Side-chain preferences of a minibinder against the copper chaperone PCu(A)C

A tyrosine on a β-strand, offering both an aromatic ring and a hydroxyl group, marked the site studied on the copper chaperone PCu(A)C from Pseudomonadota. The site also took in histidines, methionines and two proline-bearing loops. All structures and binding effects reported here were model predictions, and experiments might show otherwise.

The target sequence was: MRTSFFAAAALLAVSAFAQAHEYNAGQLHIEHPWALALPPTSPNGAAYFVVQNHGKENDTLLGADTPRAASAEVHEHVHKNGMMSMQKVDSVDVAPGKDLRFAPGGYHLMLMGLKQPLVAGERFPLTLHFRKAGDVPVEIVVESKAPAEQGGHEQHGH

The starting 66-residue minibinder was: DAAGRIRNPRIRRRAREYLAMLAGRPEARDALLENAWFMIHTSASDEDQRAFERAVEEVLEALRRQ

Folding the sequences together gives this model.
Amino acid sequence: MRTSFFAAAALLAVSAFAQAHEYNAGQLHIEHPWALALPPTSPNGAAYFVVQNHGKENDTLLGADTPRAASAEVHEHVHKNGMMSMQKVDSVDVAPGKDLRFAPGGYHLMLMGLKQPLVAGERFPLTLHFRKAGDVPVEIVVESKAPAEQGGHEQHGH
Amino acid sequence: DAAGRIRNPRIRRRAREYLAMLAGRPEARDALLENAWFMIHTSASDEDQRAFERAVEEVLEALRRQ
């Protein structure tokens, strides 16, 4: 076997785990990290994903970072006095056997100070920071619309 | 048009881009609105925030009639 094959095999191993847009980090399973393509003048963006805790212990999402933006913050969509509002959240628990869903209208990861526009079809790295699982690198896929995750995620429920 | 009431020209341009995408991509509405709201709340005056809210309402009402 050639030495370049070993390097390609390592990259393929990462890609193979990511081909269903799924990542494993200890007891956590992370599904379908994506961001919406936005107008090129937008200074910010948002990323979404699902975290499943298959373990027996609580874990906590503490934050994230990405080279694509100056910072990333967890925000929660709240309904207040008949108006939509968003508030920063310092951390979010993922209880044993529970899902933490980052989706439009709920939790989302705000990407502040984008370094370049979010263009559909592009991918960029982002690292999630969990208290127990540690730093979990994922790849964000930029989509033109909210993905129909039912296909990828439904593979878990069959 | 309702976005034309936004006084800050940079905010007006961004708002128009978001509203055009909203009208053309109803399936992306919730994510577009979240991102647009964050931009407005972090960068626009109270007056321009209200103008943006009116513009969004007009676009959503037009989409409901389709």
């Amino acid at each position: 076997m050639r030495t370049s094959f070993f390097a390609a095999a390592a990259l393929l191993a990462v890609s193979a785990f990511a081909q269903a847009h799924e990542y494993n980090a200890g007891q956590l399973h992370i599904e379908h990290p994506w961001a919406l393509a936005l107008p090129p003048t937008s200074p910010n963006g948002a990323a979404y994903f699902v975290v499943q805790n298959h373990g027996k212990e609580n874990d906590t999402l503490l934050g994230a970072d990405t080279p694509r933006a100056a910072s990333a913050e967890v925000h929660e969509h709240v309904h207040k006095n008949g108006m939509m509002s968003m508030q920063k959240v310092d951390s979010v628990d993922v209880a044993p056997g529970k899902d933490l869903r980052f989706a439009p209208g709920g939790y989302h990861l705000m990407l502040m100070g984008l370094k370049q526009p979010l263009v559909a079809g592009e991918r960029f790295p982002l690292t999630l920071h969990f208290r127990k699982a540690g730093d979990v690198p994922v790849e964000i896929v930029v989509e033109s619309k909210a993905p129909a995750e039912q296909g990828g995620h439904e593979q878990h429920g069959h | 048009d309702a976005a034309g009431r936004i006084r800050n020209p940079r905010i007006r341009r961004r708002a128009r881009e978001y509203l055009a995408m909203l009208a053309g991509r109803p399936e992306a509405r919730d994510a577009l609105l979240e991102n647009a709201w964050f931009m407005i709340h972090t960068s626009a005056s109270d007056e321009d925030q209200r103008a943006f809210e009116r513009a969004v309402e007009e676009v959503l009402e037009a989409l409901r009639r389709q």

Helix 1 of the binder lay along the target loop from P39 to P43, while helix 2 crossed the strands and met the tyrosine, target Y48. Each mutant was built on and compared with the reference, meaning the best design up to that point. All mutations were in the binder, and target residues are identified as such.

Swapping in R25Q and N35V gave a far stronger predicted binder. N35, in helix 2, had touched target L38 and hydrogen-bonded to the backbone of target A46. Valine gave up that bond but rested against target L38, N44 and G45, suggesting that a compact nonpolar group suited this spot. In the binder loop, Q25 kept the arginine's bond to the backbone of target S144. Neither mutation was tested alone, and both passed into the new reference.

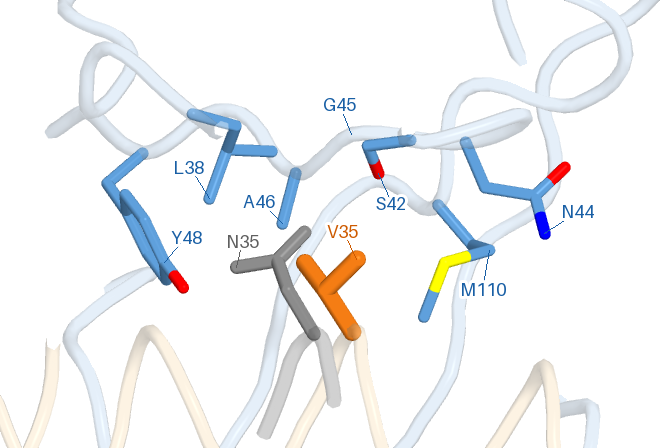
N35V beside target L38, N44, G45 and A46, with the old side chain gray, the new one orange and target residues blue. These views use one predicted model apiece and draw its polar contacts as dashes; the text goes by what most predictions agree on, which may be fewer bonds.

L33F with F38V likely made the binder far looser than the reference. Position 33 still touched target M84, but V38 reached only target M110 and M112, whereas the phenylalanine had also covered target N44 and H75. The smaller side chain probably left this patch underfilled, although L33F may have shared the blame.

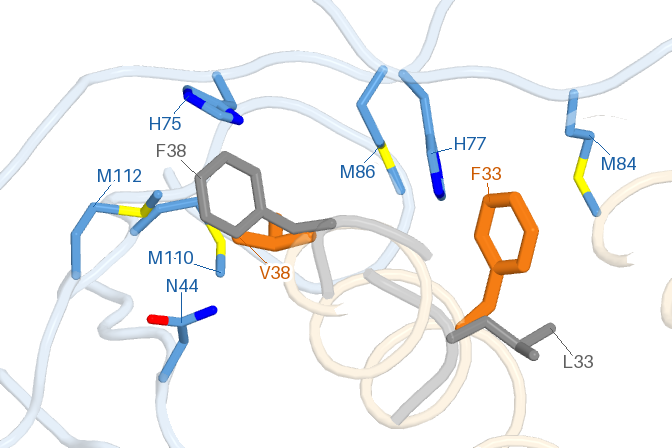
F38V and L33F with target N44, H75, M84, M110 and M112.

Where E34S was made, predicted affinity fell steeply. E34 had hydrogen-bonded to target Y48, H77 and H108 and to the backbone of target G105. The mutant could not be placed reliably on the target, but serine was presumably too short to span these partners, and it lacked the charge that makes a carboxylate a strong acceptor.

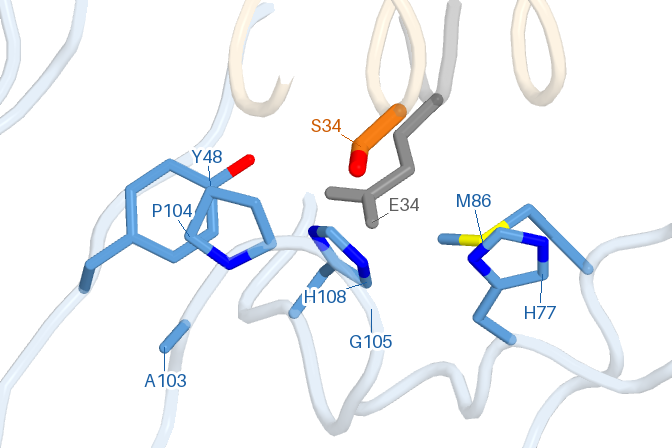
E34S with target Y48, H77, G105 and H108.

Per the model, A28I with L33R probably lowered affinity a great deal. A28, in the loop, had only grazed target L36 and A146, and L33 had leaned on target M84. No dependable binding arrangement emerged, so crowding by the isoleucine and a poor match between arginine and methionine remained conjectures.

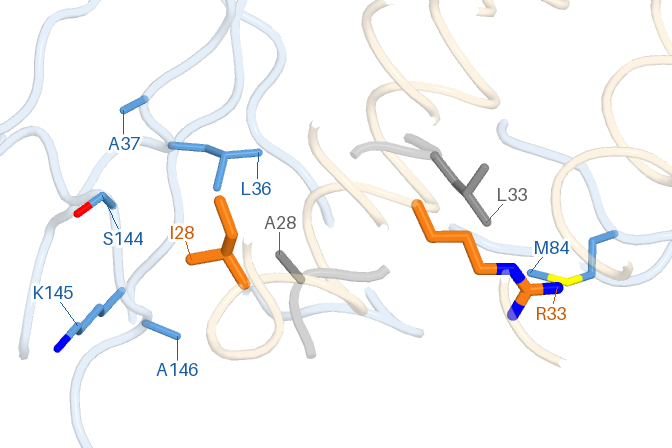
A28I and L33R with target L36, M84 and A146.

The computed outcome of D30R with E34D was a greatly destabilized complex. D30 had contacted target H77, P104 and G105, of which arginine kept only the proline. D34 retained its other hydrogen bonds but lost the one to target H108, along with contact with target M86 and P104. Either the charge reversal or the shorter reach of aspartate could have been responsible.

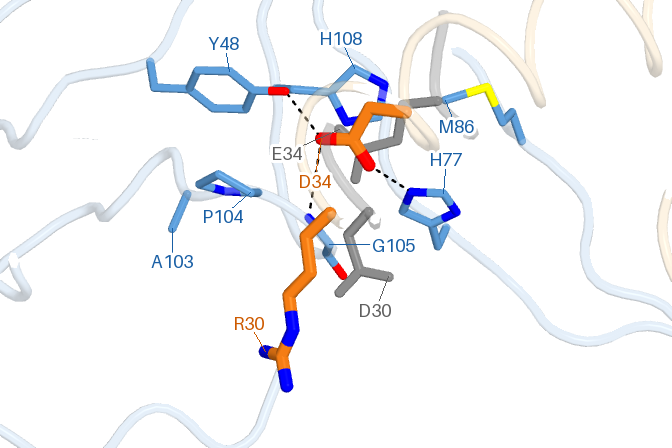
E34D and D30R with target Y48, H77, P104 and H108.

With M21R, E27A and M39L, the modelled association seemed to deteriorate sharply. M21 had lain against target L36 and P39, and M39 against target P43, while E27 hardly reached the target. The mutant's placement was uncertain. A charge on the nonpolar patch under position 21 was a plausible cause, though it was not isolated.

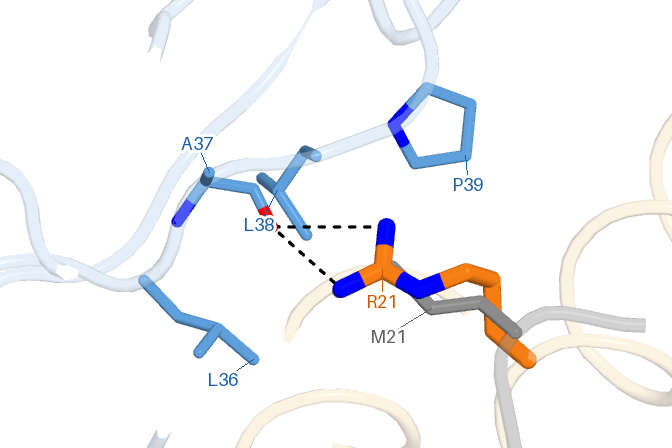
M21R with target L36, A37, L38 and P39.

Introducing L60E left the design a stronger predicted binder, and the mutation was carried forward. Position 60, in helix 3, made no lasting contact with the target as either leucine or glutamate, so the contacts did not explain the gain.

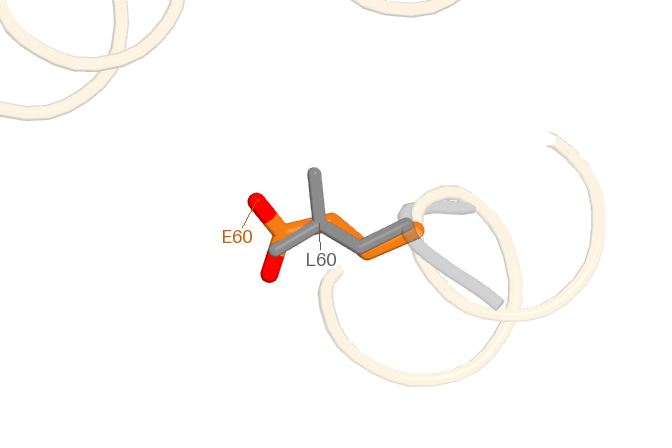
L60E, with no target residue near enough to be drawn.

A31I, V35L and F38Y together likely loosened binding relative to the new reference. I31 added target W34 and L36 to the alanine's contacts with target Y48 and P104. L35 exchanged target A46 for target M110, and Y38 kept the partners of phenylalanine. Binder Y18 meanwhile lost contact with target P39, hinting that extra bulk on helix 2 had disturbed the seating of helix 1.

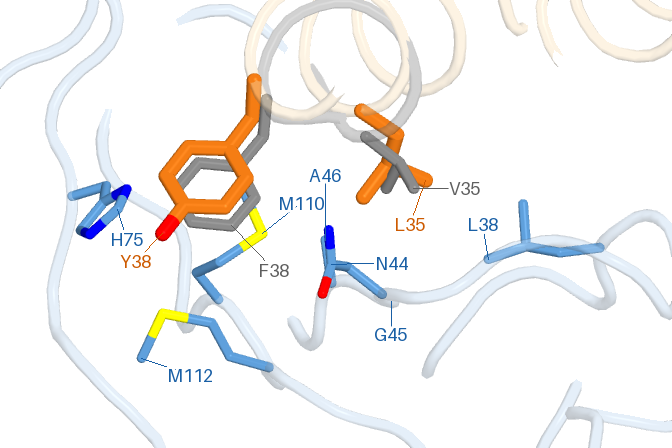
V35L and F38Y with target L38, N44, A46, H75 and M110.

Where D30A and L33F were made, computed affinity dropped heavily. A30 held on to target P104 but lost target H77 and G105, while F33 touched target H77 as well as target M84. The ring apparently could not stand in for the aspartate beside that histidine, and may itself have been disruptive.

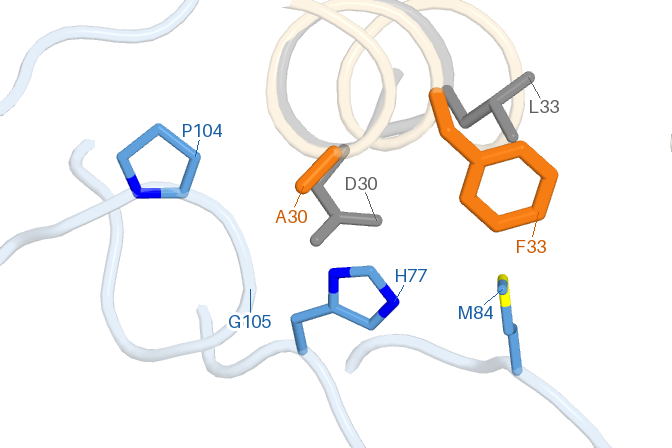
D30A and L33F with target H77, M84, P104 and G105.

According to the model, L32Q with E34H probably reduced affinity severely. L32 had merely brushed target L36 and L38, and the mutant had no trustworthy bound position. Given the result for E34S, loss of the glutamate's hydrogen bonds seemed the likelier cause, since an imidazole differs from a carboxylate in both shape and charge.

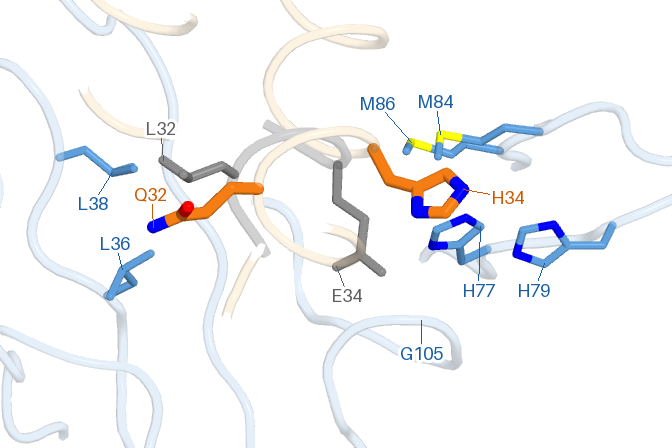
E34H and L32Q laid onto the reference pose, with target L36, L38, H77 and M86.

A23R was predicted to leave the stability of the complex about unchanged. Neither residue at this helix 1 position engaged the target consistently, which probably explained the tolerance. The mutation was not retained.

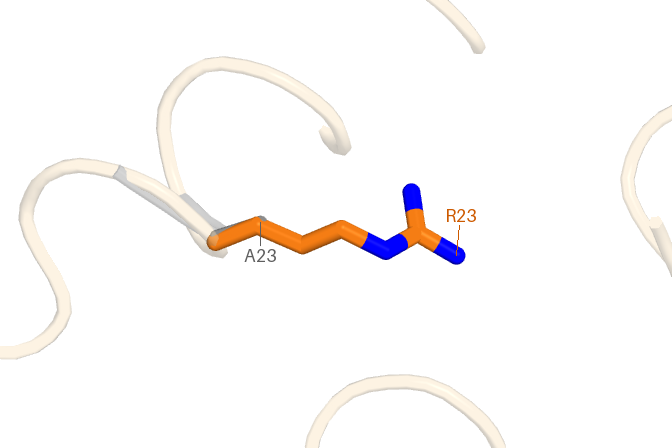
A23R, with no target residue within drawing distance.

With R14A and D30E, the modelled association seemed to weaken. R14 had hydrogen-bonded to the backbone of target T41 and rested on target P43, whereas alanine scarcely reached the threonine. E30 kept the negative charge but lost target H77. Both positions thus gave up contacts, and their shares could not be separated.

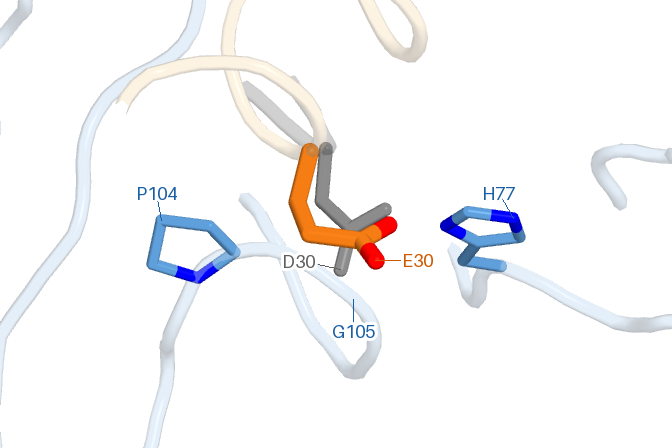
D30E with target H77, P104 and G105.

Swapping in E17Q, D30H and L33F produced a far weaker predicted binder. Q17 still hydrogen-bonded to target T41 but packed less against it, H30 kept the aspartate's partners, and F33 added target M86. Elsewhere, binder E34 lost its bond to target H108, and binder Y18 and M21 lost packing against target S42 and L36, respectively. The two new rings may have shifted the binder. L33F had now appeared in three much poorer mutants, though never alone.

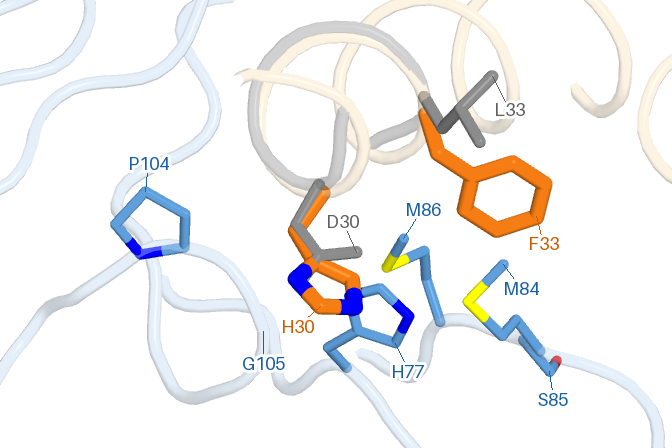
D30H and L33F with target H77, M84, M86 and P104.

R14H, L33V and E34D likely made the binder looser than the reference. H14 touched target T41 without the arginine's backbone bond, and V33 stayed on target M84. D34 again lacked the bond to target H108 and the contacts with target M86 and P104, supporting the inference that glutamate's extra methylene was needed to reach them.

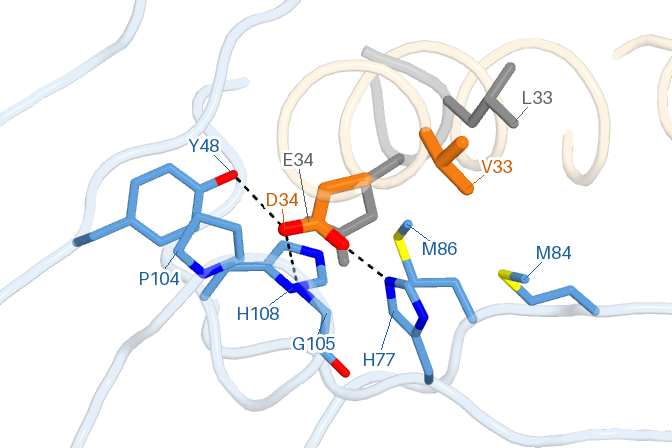
E34D and L33V with target Y48, H77, M84 and H108.

Where A31Y and E34Y were introduced, expected affinity plunged. A31 had fitted against target Y48 and P104, both also partners of binder E34. The mutant could not be positioned with confidence, but two large rings probably overfilled this space while removing the carboxylate.

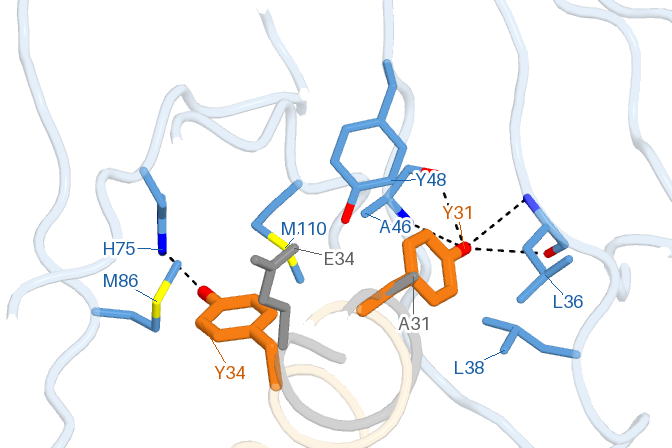
E34Y and A31Y with target L36, Y48, H75 and M86.

Per the model, G24E, M39T and D46R probably boosted affinity, and all three entered the reference. T39 preserved the methionine's contact with target P43 and added a hydrogen bond to target N44, while binder A31 regained target L36. Positions 24 and 46 had no persistent target contact before or after. The threonine hydroxyl offered the most direct explanation, although L60E had shown that positions away from the interface could also matter.

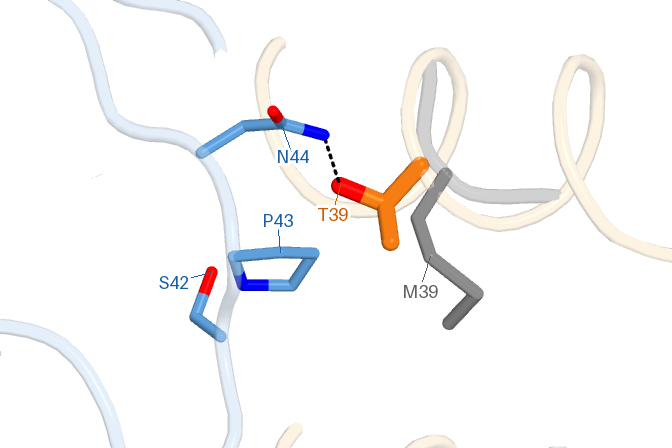
M39T with target S42, P43 and N44.

The predicted outcome of R29K, L32T and F38Q was a less stable complex. Positions 29 and 32 had been marginal to the interface and became more so. Q38, like V38 earlier, kept target M110 and M112 but lost target N44 and H75, suggesting that a flexible amide covered this patch less well than a phenyl ring.

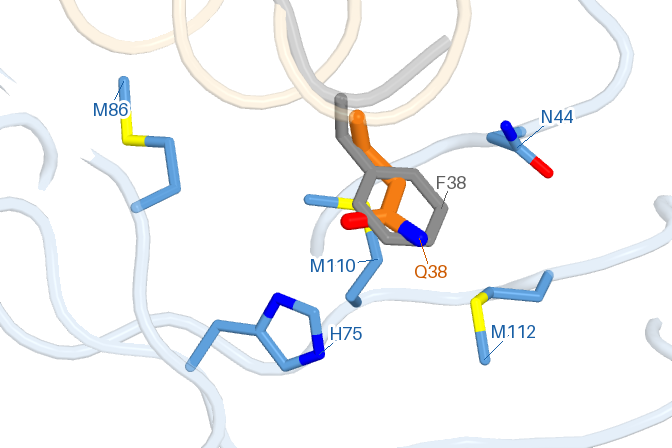
F38Q with target N44, H75, M110 and M112.

The best design overall therefore carried G24E, R25Q, N35V, M39T, D46R and L60E. It ranked far above the start in predicted binding, and its interface was modelled with confidence.

Its sequence was: DAAGRIRNPRIRRRAREYLAMLAEQPEARDALLEVAWFTIHTSASREDQRAFERAVEEVEEALRRQ

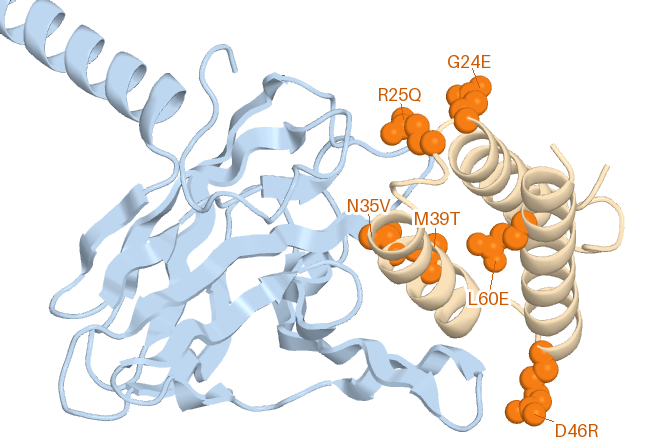
The final complex, with the target pale blue, the binder pale orange and side chains that differ from the start as orange spheres.

Taken together, the predictions favored an interface centered on binder helix 2. The clearest preference was for glutamate at position 34, bonded to target Y48, H77, H108 and G105; every mutant that replaced it fared worse, even with aspartate. The remaining interface preferences rested on combined mutations and were less certain. They were phenylalanine at 38 over target H75, M110 and M112, valine at 35 against target L38 and G45, and threonine at 39 beside target P43 and N44. Aspartate at 30, alanine at 31 and leucine at 33 completed this face, together with W37, which lay on target M84 and M86 and was never varied.

On helix 1, the favored designs kept R14, E17 and Y18 hydrogen-bonded to the target loop at T41 and S42, and a nonpolar M21 on target L36 and P39. The predictions disfavored mutants that enlarged binder positions 31, 33 or 35, placed arginine at 21, 30 or 33, or removed the ring at 38. Reaching additional target residues with bulkier side chains did not by itself improve predicted binding, which appeared to depend more on a close fit and intact hydrogen bonds.